Interviewer: The target is an excisionase family DNA binding protein from Promicromonospora.

Target sequence: MSTIDENTITPSVADLEALTQVSELLAGSGHLSLHTESGDAVDLPEQLRRLLDSATRSLRTGSSVTIVDRARMLTTQEAADILGVSRPTLVKLLETGAMPFTKVNTYRRVAMVDVIAYRAAQRAERQRIVEEAMHNNEMEDLPVSDAARADAVAYVSGKIDEDELVRITRARYGLE

Starting binder sequence: MPREKVYQVRFRSRSGERIVLEVFRDGDRYTIEANRPLRRLTERDRKILLLNLLMFNSNMGGDRDLLEVITEAFR

Modelled complex:
């Protein structure tokens, strides 16, 4: 649970000129991106652009801004799409307690934040499993091959699951 | 000739249990032995073993006989 004071941004007089410059960039029609000094860059997503525009307008006028999380409730199909699983598989996950859900009449609903948290936990677990396998193979004097490394990346990212990994590996070596 | 151990996996399950799996080669044949029946392992522990074995096979340059033994053991 967050407190309102922790999520409240109060404008500083020292920042008024910078906020004006930011507001003008956000109002323009050009592409915006975020850059770090280390050279990382990402395009500014439209939803974040809209959030920044709204917040910047308020801060420029001397208003404080409070950000309050509002849970977006998903259908089982929407949640399944986020996880890359079938809807029946998602329903099984809900019924086994993998993440919280509510029922509204006959419909199951799950908070988007809980689905994203589950996905992040799954990817973290897959990363740990892959790291242990890579370590164990190296301890047995087996350098990790390029093919195994590529498969591991796909597995961790959720592009393939264990069944697909078996199928791909079998196909690679001429098995059905 | 006596069979040769060519790989092993050791890790601790979330329950704290020690899981050990070994791969042996005798000529052209492979066998897999574990300190627990594979069907009695948790889904997580089976995934750990499966990924270790698939990576081992790939790192050796691929062996169809080993891959078939792995597939059968984890059916």

Designer: Every structure and binding effect here is a computational prediction, not a measurement.

Interviewer: The starting binder is our reference. Its S58, in helix 1, only grazes the target's S145, A148, R172 and Y173. Does S58L affect binding?

Designer: It seems to: predicted binding weakens. Leucine packs against A148, R172 and Y173, but the binder's M55 and N59 lose their packing on target N137 and V144. It may gain its place by unsettling its neighbours.

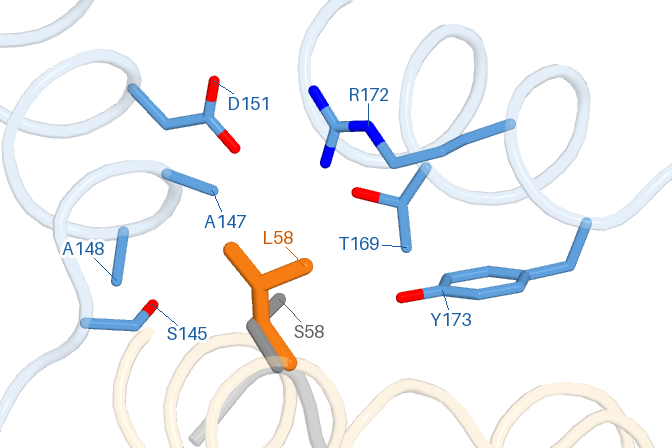
S58L near target A148, R172 and Y173, with the old side chain gray, the new one orange and target residues blue. Here and below, any dashes link polar atoms that lie close in one sampled model; the text goes by what most predictions agree on, which may be fewer bonds.

Interviewer: The binder's loop residue R14 and helix 1 residue R44 form salt bridges with target E125, while M55 packs on A133, M134, N137 and V144. Is R14K+R44Y+M55I likely to hurt?

Designer: No, the interaction probably stays the same. K14 has no stable contact, Y44 rests on E125 and I129, and I55 keeps A133 and N137. The binder's K47 now pairs with E125, perhaps compensating.

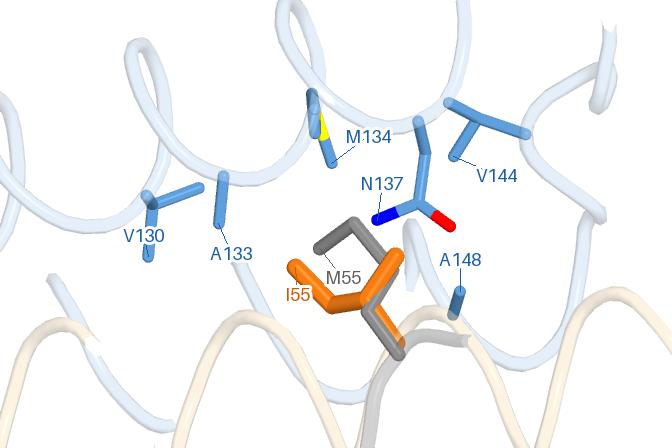
M55I beside target A133, M134, N137 and V144.

Interviewer: In the binder's strand 1, Q8 has a backbone hydrogen bond to target N136. With Q8V, is binding predicted to drop?

Designer: No, it's predicted to stay level. Valine merely brushes N136 and E140, and binder M55 loses target N137, so these contacts appear dispensable.

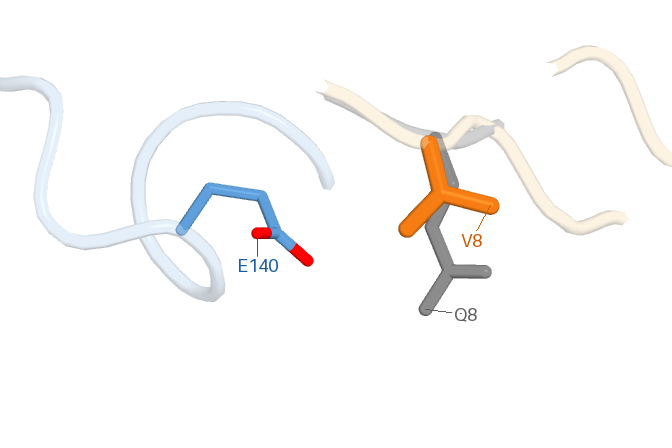
Q8V near target E140.

Interviewer: The binder's L51, in helix 1, packs on target I129 and Y155. How would L51I change engagement?

Designer: It's predicted to strengthen it, making this the reference. Isoleucine keeps both partners. The binder's Y7, K47 and M60 gain packing on N136, I129 and L142 respectively, while R44 and M55 lose some. R44 also moves away from the like-charged target R128. Branching nearer the backbone may seat the helix better.

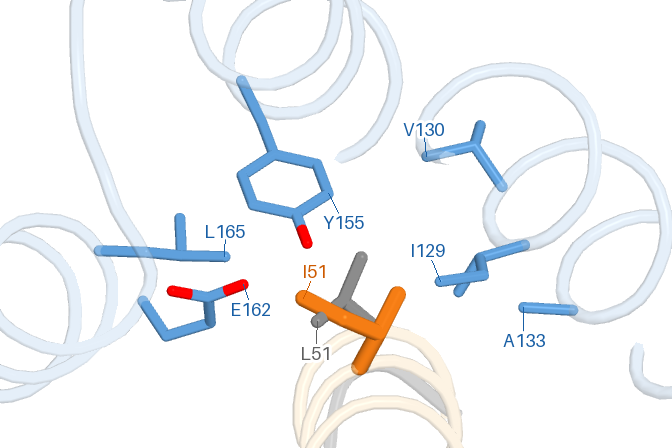
L51I among target I129, Y155 and L165.

Interviewer: Binder R44 pairs with target E125, S58 makes only light contact, and N59 hydrogen-bonds to N137 and S145 and packs on V144. Would R44H+S58Y+N59L beat the reference?

Designer: Probably not; it would fall far short, with no reliable bound arrangement predicted. Leucine can't make asparagine's side-chain hydrogen bonds and tyrosine may crowd the site, but the changes can't be judged separately.

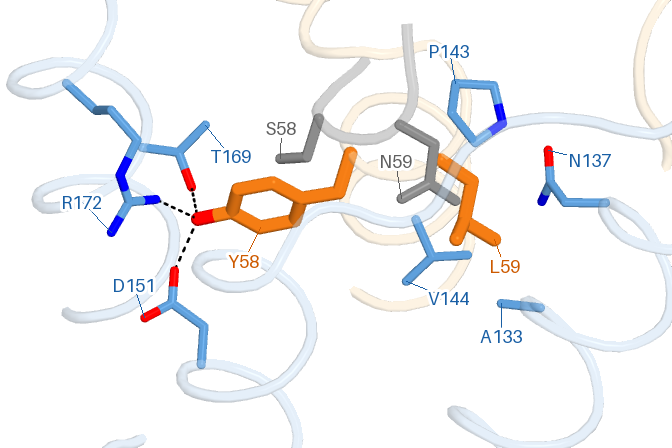
S58Y and N59L near target N137, V144 and R172.

Interviewer: In the binder's helix 1, K47 touches target I129 and forms a salt bridge with E162, L54 packs on L165, and F56 on L142. Does K47D+L54Y+F56I affect binding?

Designer: It seems to: predicted binding weakens sharply, and the binder's placement becomes uncertain. Aspartate could repel E162, while reshaping two hydrophobic contacts could spoil the fit.

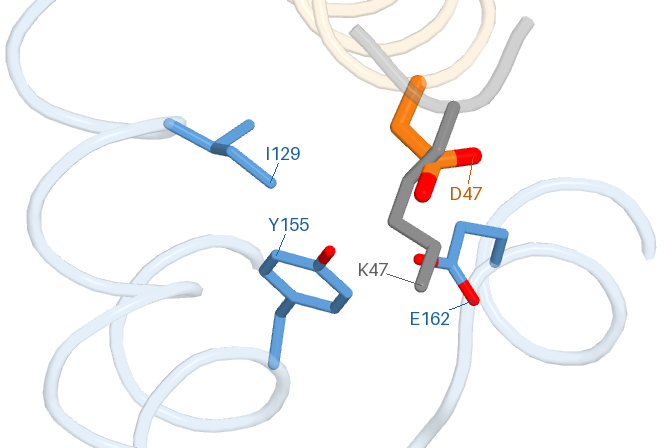
K47D beside target I129, Y155 and E162.

Interviewer: The binder's Y7, in strand 1, hydrogen-bonds to target N136 and N137 and packs on both, plus E140. Is Y7L likely to hurt?

Designer: Yes, it likely does. Leucine hardly reaches E140 and loses the rest, while binder K47 comes off target I129. This polar patch seems to suit tyrosine, which offers both a broad ring and a hydroxyl.

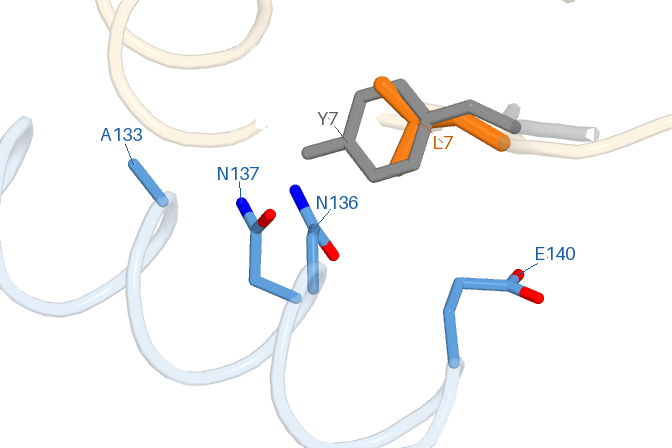
Y7L near target N136, N137 and E140.

Interviewer: Binder K47 still packs on target I129 and E162, with that salt bridge. Assume K47Q: is binding predicted to drop?

Designer: No, it's predicted to hold level, so the reference stays. Glutamine preserves the packing and hydrogen-bonds to Y155 and E162, which plausibly makes up for the lost charge.

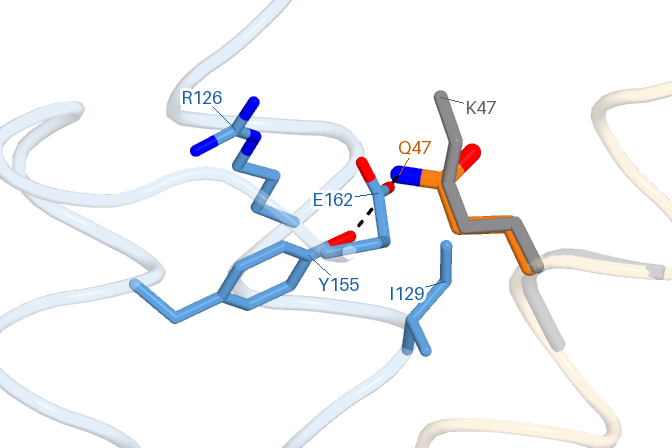
K47Q among target I129, Y155 and E162.

Interviewer: Binder Y7 holds the target's N136 and N137, L50 in helix 1 packs on V166, and F56 on L142. How would Y7N+L50I+F56Y change engagement?

Designer: It's predicted to weaken it greatly. I50 and Y56 keep their partners, but N7 only skims E140 and L142. Despite a few gains elsewhere, binder I51 loses I129 and M60 loses L142. Removing Y7 is a likely contributor, given Y7L.

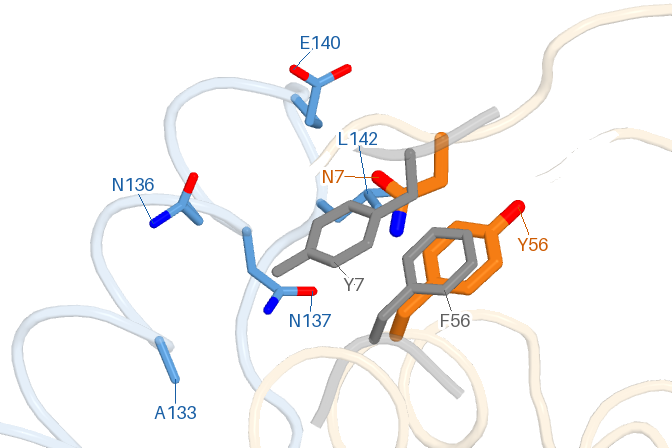
Y7N and F56Y near target N136, N137, E140 and L142.

Interviewer: Binder M55 packs on target A133 and M134, N57 grazes Y173, and E68, in helix 2, forms a salt bridge with R170. Would M55L+N57F+E68R beat the reference?

Designer: Probably not; it would be far behind. L55 keeps its partners and F57 packs on T169, Y173 and L175. However, R68 finds no lasting contact, and binder N59 trades V144 and S145 for L142. The new packing may not repay those losses.

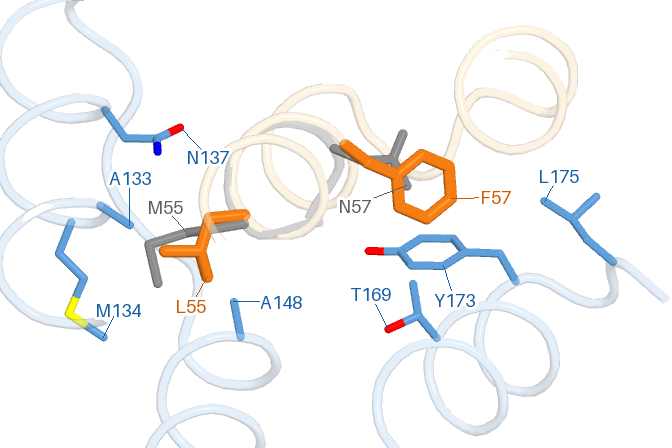
M55L and N57F near target A133, M134, Y173 and L175.

Interviewer: The binder's strand residue V9 brushes target N136, and in helix 1, N52 packs on A133 and M60 on L142. Does V9T+N52S+M60R affect binding?

Designer: It seems to: predicted binding improves, and this becomes the reference. T9 hydrogen-bonds to N136, S52 makes a backbone hydrogen bond with N137, and R60 has no steady partner. The strand's contacts shift: binder Y7 trades packing on N136 and E140 for L142, Q8 meets E140, and F11 meets E132. The smaller serine may let the binder settle differently, though no single change can be credited.

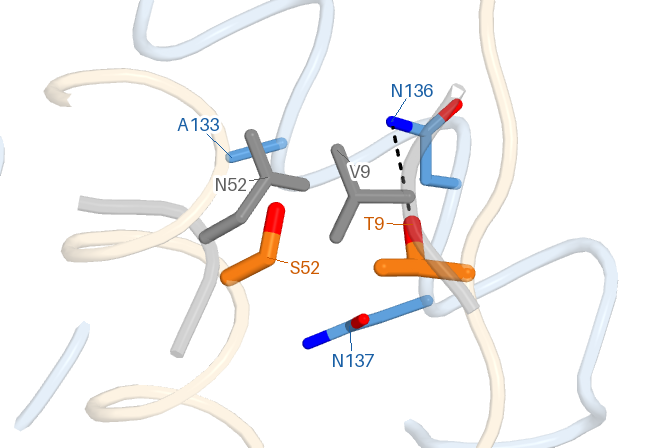
N52S and V9T beside target A133, N136 and N137.

Interviewer: Binder L54 packs on target L165 and T169, S58 remains lightly engaged, and L67, in helix 2, packs on T169, R170 and Y173. Is L54R+S58E+L67Y likely to hurt?

Designer: Yes, probably severely; no dependable complex emerges. Burying arginine against L165 could be costly, and tyrosine may be too bulky for leucine's place.

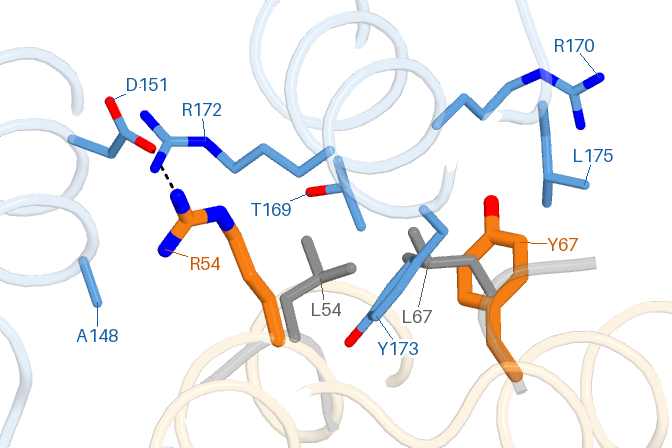
L54R and L67Y near target T169, R170 and Y173.

Interviewer: Take S58E alone, where the binder's serine grazes target S145, A148 and Y173. Is binding predicted to drop?

Designer: No, it's predicted to stay level, and the reference stands. Glutamate packs on A148, forms a salt bridge with R172 and hydrogen-bonds to Y173, while binder L54 loses T169. Those polar bonds may explain why it's tolerated better than leucine. The previous step's decline probably involves L54R or L67Y.

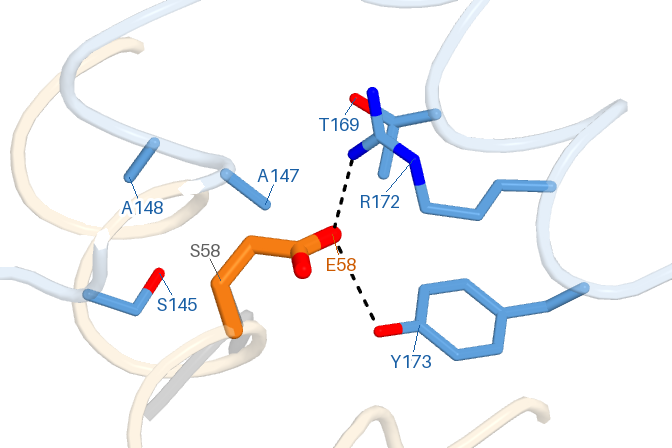
S58E beside target A148, R172 and Y173.

Interviewer: On the binder's strand 1, Y7 contacts target N137 and L142, Q8 packs on E140, and R10 brushes N136. How would Y7D+Q8R+R10Y change engagement?

Designer: It's expected to weaken it. Y10 gains a backbone hydrogen bond to N136, but D7 sits near the similarly charged E140, and R8 has no stable partner. Binder E68 also loses its salt bridge to R170. Repulsion and the missing ring at position 7 are plausible causes.

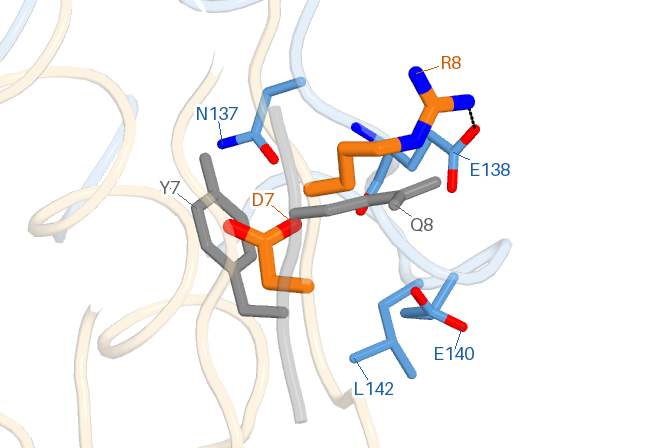
Y7D and Q8R near target N137, E140 and L142.

Interviewer: In this reference too, binder K47 packs on target I129 and pairs with E162. Would K47Q beat it?

Designer: Probably not; they'd be even. Glutamine again hydrogen-bonds to Y155 and E162, although binder E43 now lies near the like-charged E162. A long polar side chain seems sufficient here.

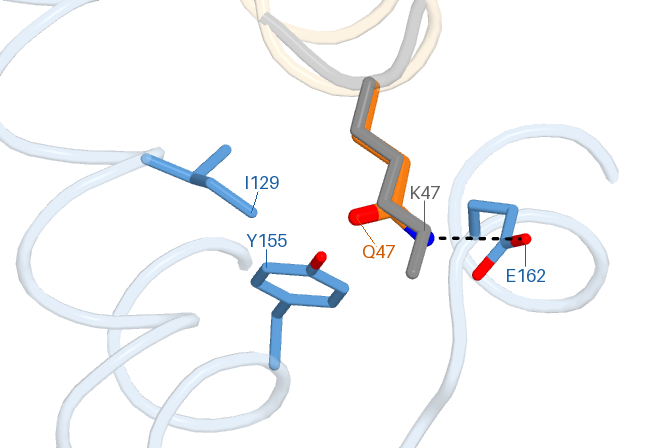
K47Q with target I129, Y155 and E162.

Interviewer: Binder T9 hydrogen-bonds to target N136. Does reverting it with T9V affect binding?

Designer: It doesn't appear to in the prediction, so T9 stays. Valine packs on N136, and binder S52 picks up a hydrogen bond there. The earlier gain therefore probably owes more to N52S, M60R or both.

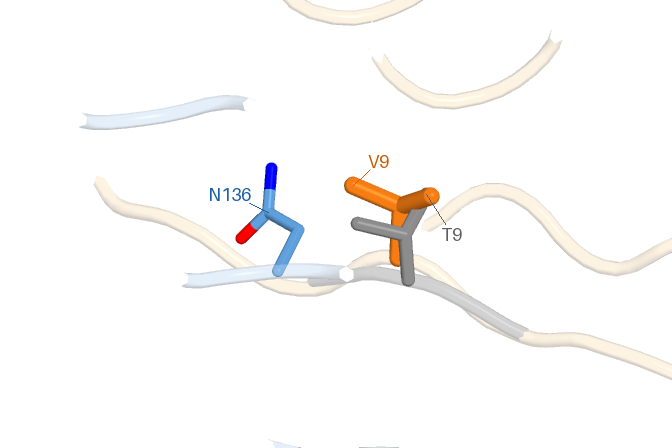
T9V beside target N136.

Interviewer: Binder Y7 contacts target N137 and L142. In helix 1, I48 packs on I129 and E132, and M55 on A133, M134 and V144. Is Y7N+I48V+M55L likely to hurt?

Designer: Yes, it likely hurts a great deal. V48 and L55 retain their partners, but N7 scarcely touches E140, and binder Q8 loses its packing there. Losing tyrosine is again suspect, though M55L has also appeared in a large predicted decline.

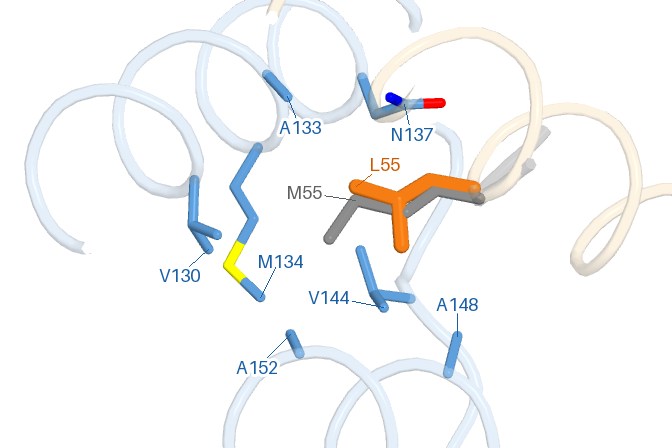
M55L among target A133, M134 and V144.

Interviewer: Binder Y7 has those same contacts, L50 packs on target V166, and the loop residue G61 grazes Y173. With Y7Q+L50S+G61L, is binding predicted to drop?

Designer: Yes, steeply, leaving no convincing bound model. The changes remove an aromatic ring and a hydrophobic contact, and the loop may need glycine's flexibility. Their individual costs are unknown.

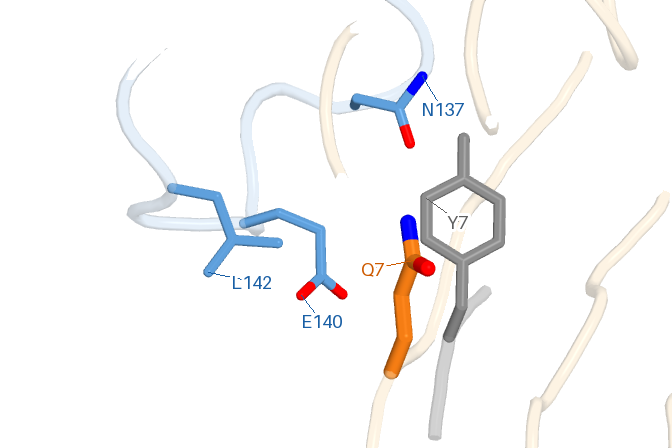
Y7Q near target N137, E140 and L142.

Interviewer: Which design is best overall?

Designer: The one carrying V9T+L51I+N52S+M60R. It's predicted to bind far better than the start, with a confidently modelled interface.

Final binder sequence: MPREKVYQTRFRSRSGERIVLEVFRDGDRYTIEANRPLRRLTERDRKILLISLLMFNSNRGGDRDLLEVITEAFR

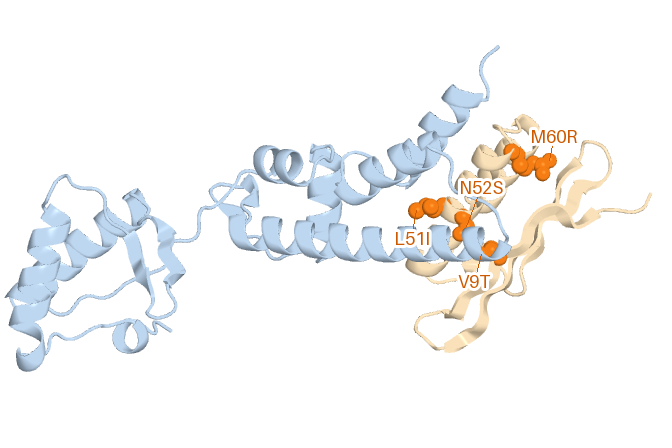
The whole final complex, with the target pale blue, the binder pale orange and side chains that differ from the start as orange spheres.

Interviewer: What does this target want from a binder?

Designer: The predictions favor a hydrophobic face on the binder's helix 1. I48, L50, I51, L54, M55 and F56 cover target I129, A133, M134, L142, V144, Y155, L165 and V166, and L67 extends that face to Y173. Isoleucine over leucine at 51 is the one gain traced to a single change. Tyrosine is favored at binder position 7, against target N137 and L142; every design replacing it is predicted to bind worse. S52 and R60 are favored in combination.

Around that core, the models pair binder R14 and R44 with target E125, K47 with E162, and E68 with R170, while N59 hydrogen-bonds to the target's loop. There is latitude: binder position 47 accepts glutamine, 8 and 9 accept valine, and 58 accepts glutamate.

The predictions argue against leucine at 58. Less certainly, since these changes come in groups, they discourage acidic residues at 7 or 47, arginine at 68, and bulky or charged replacements at 54 and 67. Extra contacts alone don't ensure better predicted binding.